Side-chain swaps in a minibinder for a DUF493 protein

The target is a DUF493 domain-containing protein from Campylobacterales, possibly a single domain of it. Its site spans several strands, a lysine-rich loop and nearby helical and loop residues.

Target sequence: MLLDANSSEKPKIEYPCEWGYKIIGTDKLKLEAVIFEVMGSRDYKQKGGNKSSKGKFHSLSTACQVESQEDRDALFKAFQEHEDVKMVI

Starting 90-residue minibinder: NNPPVNLSPAERRQAINDLILGLVEAAEDVEALKSKAVQKSLFDFLKYFAKMIGANMVEEIIIRLLENAKSKKQKEAFEIILSVMRKVMQ

Computed backbone of the complex, before any changes:
Amino acid sequence: MLLDANSSEKPKIEYPCEWGYKIIGTDKLKLEAVIFEVMGSRDYKQKGGNKSSKGKFHSLSTACQVESQEDRDALFKAFQEHEDVKMVI
Amino acid sequence: NNPPVNLSPAERRQAINDLILGLVEAAEDVEALKSKAVQKSLFDFLKYFAKMIGANMVEEIIIRLLENAKSKKQKEAFEIILSVMRKVMQ
Repeated sequence: MLLDANSSEKPKIEYPCEWGYKIIGTDKLKLEAVIFEVMGSRDYKQKGGNKSSKGKFHSLSTACQVESQEDRDALFKAFQEHEDVKMVI
Repeated sequence: NNPPVNLSPAERRQAINDLILGLVEAAEDVEALKSKAVQKSLFDFLKYFAKMIGANMVEEIIIRLLENAKSKKQKEAFEIILSVMRKVMQ
């Protein structure tokens, strides 16, 4: 989604670069397992999560080096496709 | 209630995360979001974060959540949330 219809001001991302994902779901341990599974043998960072105000949702942040937009989008899709993941941002 | 302002970088990141979690939680019940009572509560919630981190940032976060929605139900919920945020910005 663009802020204006004709914008060409999106920054060009140079690869490789570090890219972060925030994954959200109802079970923190399952989210940790999802990160472990999706990241596989990559070197990655993980930061502790927050809980929503009612305590139903947890978020975990993770980051790794990505080699291309295709690699970045494949990781996003892999996170998004897990049933334990309510939202990826 | 007046939100804290002049946030450190860490406090700002925490506020953004709290907002995202609150929005995902609100999006769980699309039918509730259609009621005026819930939308009034949501308006106050969004206004609180708009004062804390800026209205443009709150709107951008909602737009990103809408773009990343996994289901038709989730998409509808964030569309309602975005419409309420646009009223906050008026």

The binder's first helix lies across the strands and the lysine-rich loop, while its fourth and fifth helices meet the target's C-terminal end. Every structure and effect here comes from a computed assessment of a predicted interface, not from measurement.

What does reversing a charge in the binder's first helix, with E28R, do? The swap is predicted to diminish binding sharply. E28 forms salt bridges with target K56 and K86 and rests against F57. With arginine, no reliable pose emerges, plausibly because those lysines repel it.

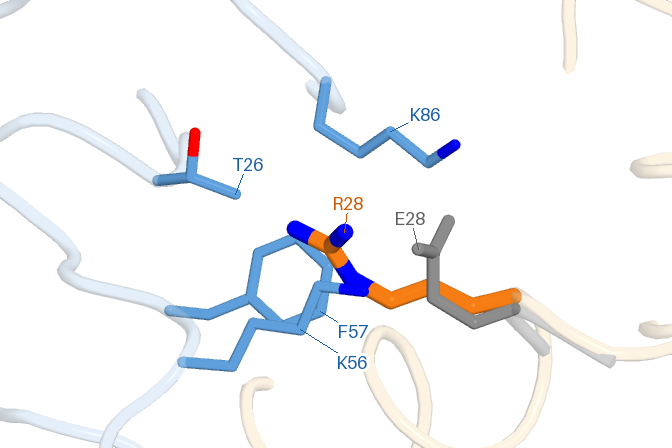
E28R overlaid on the earlier pose, with the old side chain gray, the new one orange, and target T26, K56, F57 and K86 blue. Only one of the repeated predictions is pictured each time, with dashes for its possible hydrogen bonds; the text follows the consensus of the predictions, so the two can differ.

How about lengthening an amide, with N17Q? Predicted binding diminishes greatly. N17 hydrogen-bonds to target K22 and S59 and touches N50, whereas the variant cannot be placed with confidence. Since the chemical group is the same, reach seems to matter.

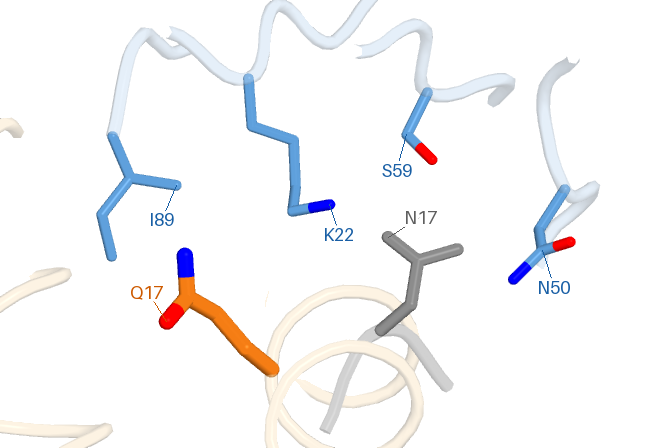
N17Q overlaid on the earlier pose, near target K22, N50, S59 and I89.

Suppose a binder loop gains a hydroxyl, through A69S? This step is predicted to boost binding greatly, and the variant becomes the baseline, the best design so far and the one on which further swaps are made. Alanine and serine both just graze target Q80 and M87, so the contacts do not explain the gain.

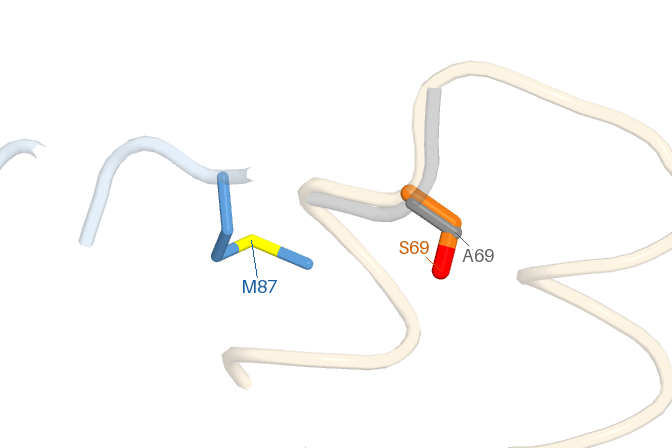
A69S beside target M87.

What if N17L trades the amide for a hydrophobic group of similar size? That is predicted to diminish binding severely. The binder adopts a different pose, with leucine only brushing target S52, S53 and K54. Losing the hydrogen bonds to target K22 and S59 is a likely cause.

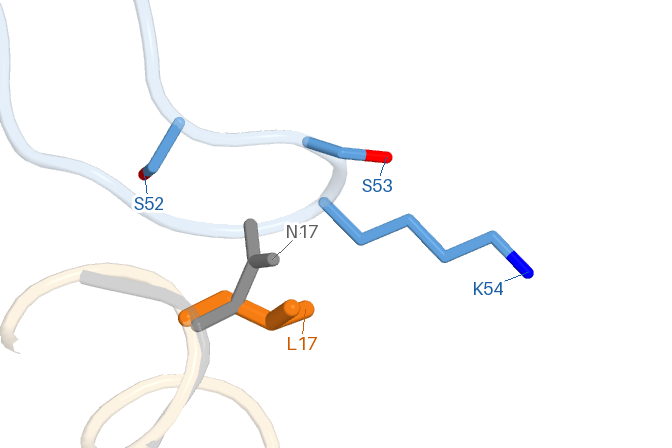
N17L near target S52, S53 and K54, with the old binder overlaid on the new pose.

And a hydroxyl in the first helix, with A27S? Predicted binding is essentially unchanged, so the baseline keeps alanine. Neither residue makes lasting contact with the target, which probably explains the indifference.

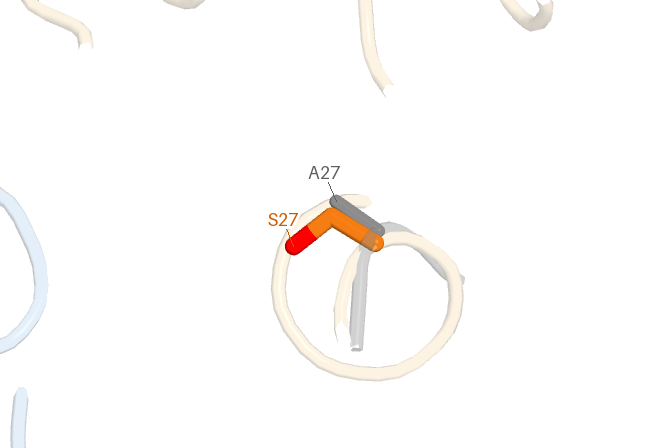
A27S, with no target residue close enough to draw.

What follows when E25I replaces an acid with a branched hydrocarbon? Binding is predicted to diminish steeply. E25 hydrogen-bonds to target S52, S53 and the backbone of K54, and lies against K54 and F57. Isoleucine instead meets target K22, I24, S59 and I89 in another pose, suggesting that the polar bonds help position the helix.

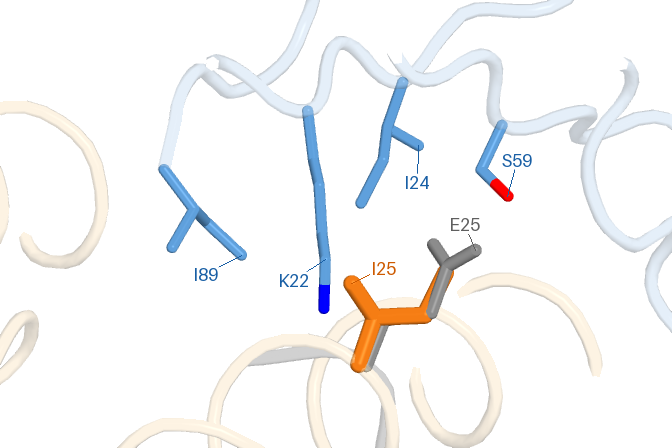
E25I near target K22, I24, S59 and I89, with the old binder overlaid on the new pose.

How does a larger hydrophobic side chain fare, in L21F? It is predicted to diminish binding greatly. L21 nestles among target I24, N50, K51, S52, F57 and S59. Phenylalanine leaves the pose uncertain, perhaps because its rigid ring cannot fit so enclosed a space.

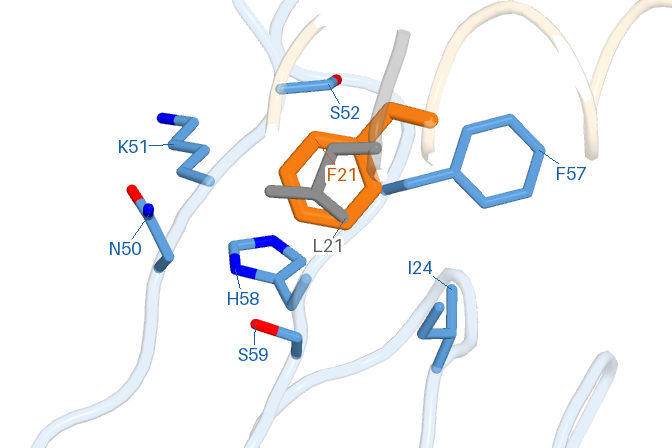
L21F among target I24, N50, K51, S52, F57, H58 and S59.

What about reversing a charge early in the first helix, with R13E? The swap is predicted to boost binding and joins A69S in the baseline. R13 has no persistent target contact, while glutamate just reaches target K22. An acid may suit that lysine's neighborhood better, even though binder N17 loses its contact with target N50 and its hydrogen bond to S59.

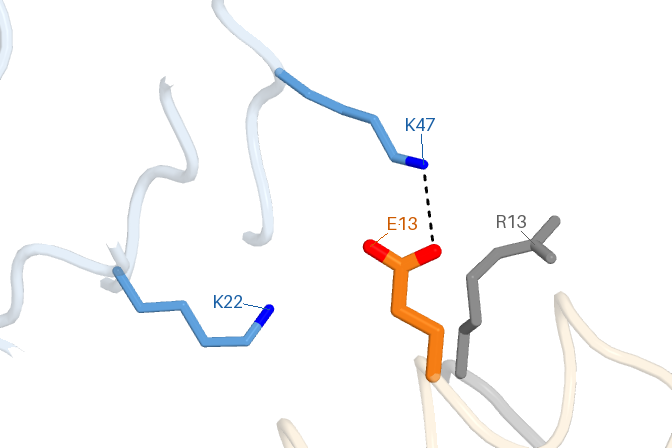
R13E near target K22 and K47.

Where does a long, positive side chain lead, in N17R? Modelled binding is greatly diminished. The hydrogen bond to target K22 gives way to one with S53, and the pose shifts. Binder I20 leaves target K22, binder V24 leaves target I24, and binder E28 loses its salt bridge to target K86. Together with glutamine and leucine, this suggests that the position needs both asparagine's length and its polarity.

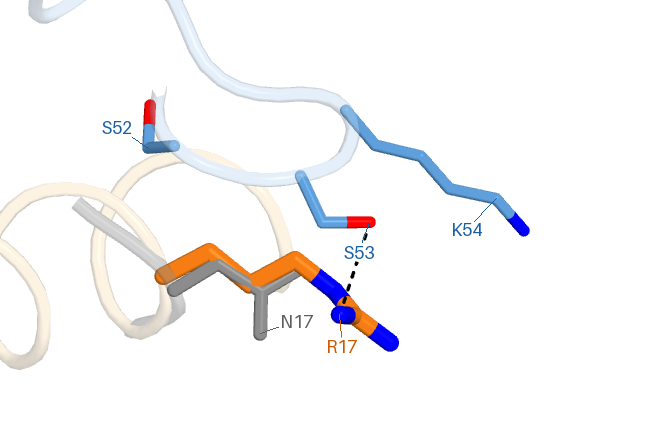
N17R near target S52, S53 and K54, with the old binder overlaid on the new pose.

What comes of a more flexible hydrophobic residue, with I20M? This step is predicted to diminish binding sharply. Both residues lie against target K22 and I89, though binder R64 loses touch with target I89. The contacts explain little of so large an effect; isoleucine's branched shape may simply fit better.

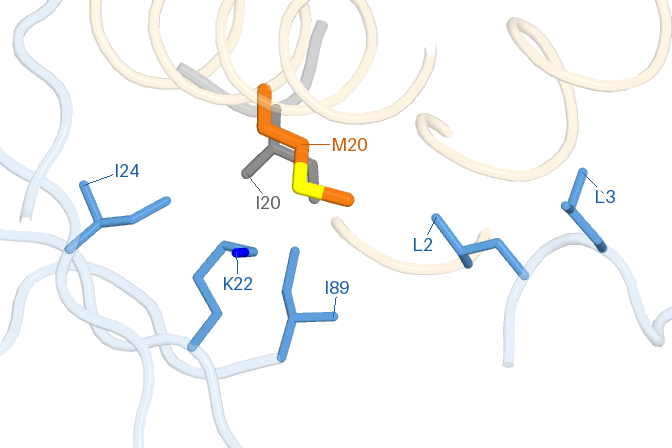
I20M near target L2, L3, K22, I24 and I89.

Turning to the fourth helix, what does R64L do? It is predicted to diminish binding. R64 leans on target I89, while leucine holds no steady contact, presumably because it lacks arginine's reach.

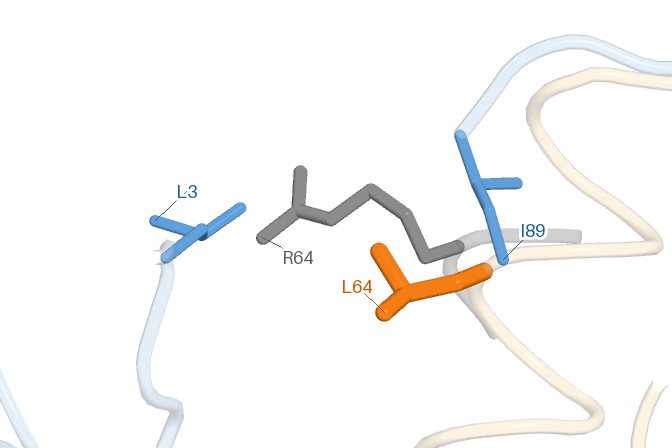
R64L near target L3 and I89.

And an aromatic ring next door, with L65F? Binding is predicted to diminish greatly. Either residue sits against target M87 and I89, but the surroundings rearrange. Binder Q14 and N17 gain contact with target N50, and binder I20 with target I24. Meanwhile binder V24, E28 and K70 lose their respective links to target M87, K86 and H82, so the extra bulk may be displacing its neighbors.

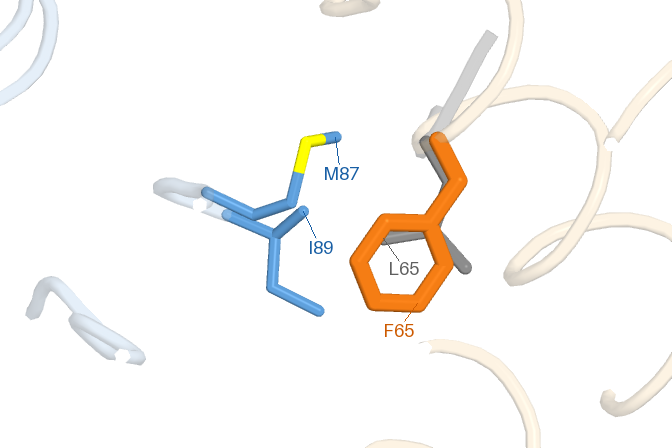
L65F against target M87 and I89.

What happens when N68V removes an amide from that helix? Predicted binding diminishes severely. Valine keeps the contact with target F76 and the backbone hydrogen bond to Q80, but its side chain cannot bond to the backbone of target V88. Binder K70 and Q74 also lose bonds to target H82 and K86, and binder V24 parts from target M87, hinting that asparagine anchors this region.

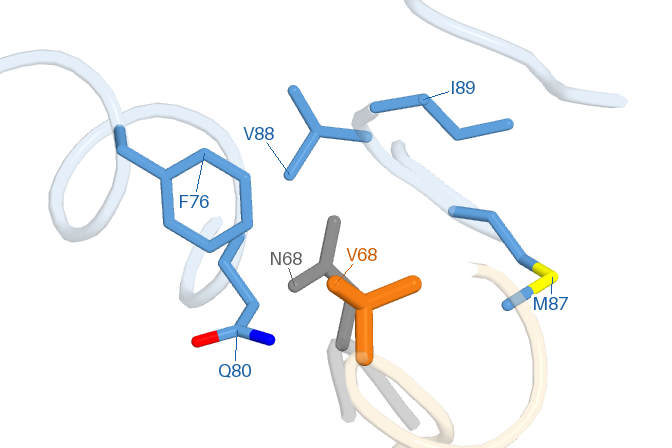
N68V near target F76, Q80, M87, V88 and I89.

Does bulk at the rim of the interface matter, as in D18W? Predicted binding stays about level, and the swap is not kept. D18 skims target K51, while tryptophan rests on target N50. Binder I20 replaces V24 against target I24, and binder R64 bonds to the backbone of target L2, with no evident net benefit.

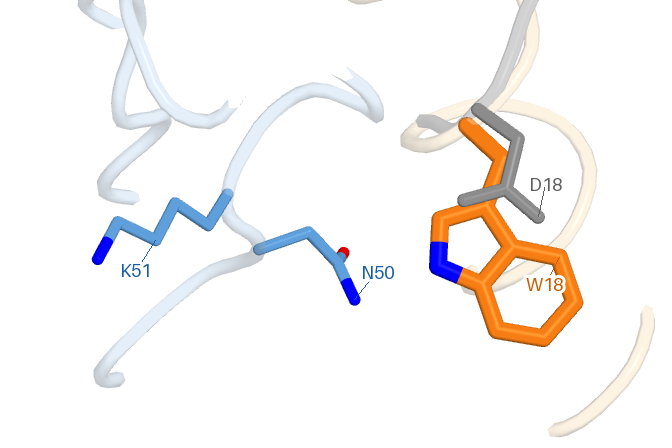
D18W beside target N50 and K51.

What about a short acid nearby, with Q14D? It makes little difference to predicted binding, and the baseline stands. Q14 lies against target K51, whereas aspartate scarcely reaches N50. New contacts of binder N17 with target N50 and binder I20 with target I24 may compensate.

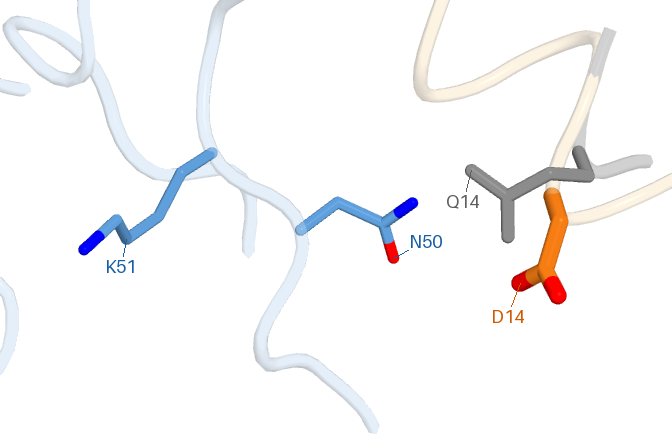
Q14D beside target N50 and K51.

How does the loop after the fourth helix respond to K70L? The swap is predicted to diminish binding. K70 hydrogen-bonds to the backbone of target Q80, H82 and V85, while leucine only rests on Q80. Binder Q74 also loses its bond to target K86, so the lysine's amino group probably helps secure this edge.

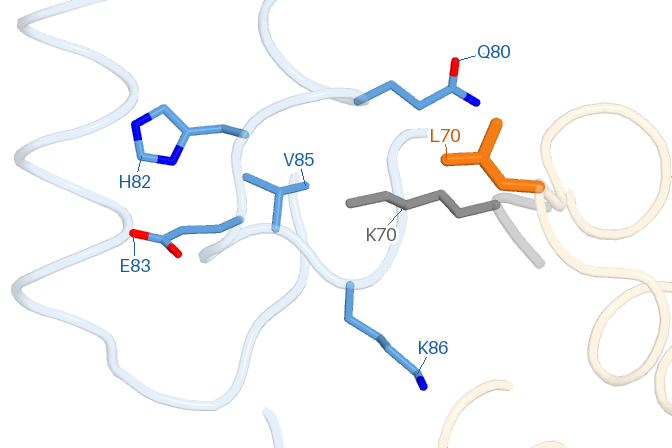
K70L near target Q80, H82, E83, V85 and K86.

The best design of the series carries R13E and A69S, which together are predicted to boost binding greatly over the start.

Final sequence: NNPPVNLSPAEREQAINDLILGLVEAAEDVEALKSKAVQKSLFDFLKYFAKMIGANMVEEIIIRLLENSKSKKQKEAFEIILSVMRKVMQ

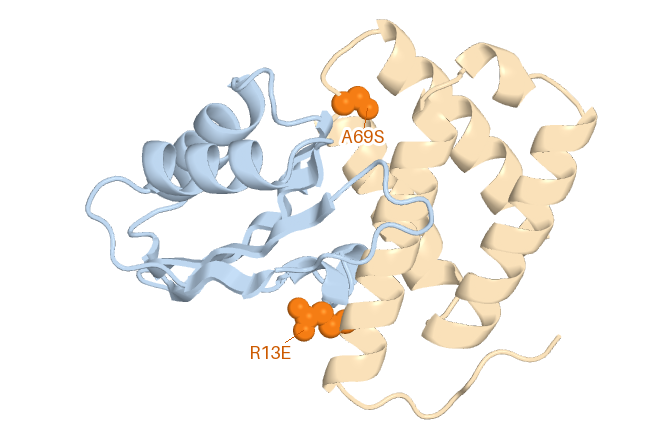
The final complex, with the target pale blue, the binder pale orange, and the changed side chains E13 and S69 as orange spheres.

What, then, does this target want? The predictions favor a closely fitted aliphatic center, with binder I20, L21 and L65, alongside V24, covering target I24, F57, M87 and I89. Around it they favor acids at binder positions 13, 25 and 28, near the target's lysines and loop serines. They also favor asparagine at binder positions 17 and 68 and lysine at 70 for hydrogen bonds, a long arginine at 64, and serine at 69 for reasons the contacts leave open.

Binder positions 14, 18 and 27 tolerate the swaps tried. The changes to avoid, according to the predictions, are aromatic bulk at 21 or 65, methionine at 20, a positive charge at 28, a longer side chain at 17, and hydrocarbons in place of the hydrogen-bonding side chains at 17, 25, 68 and 70.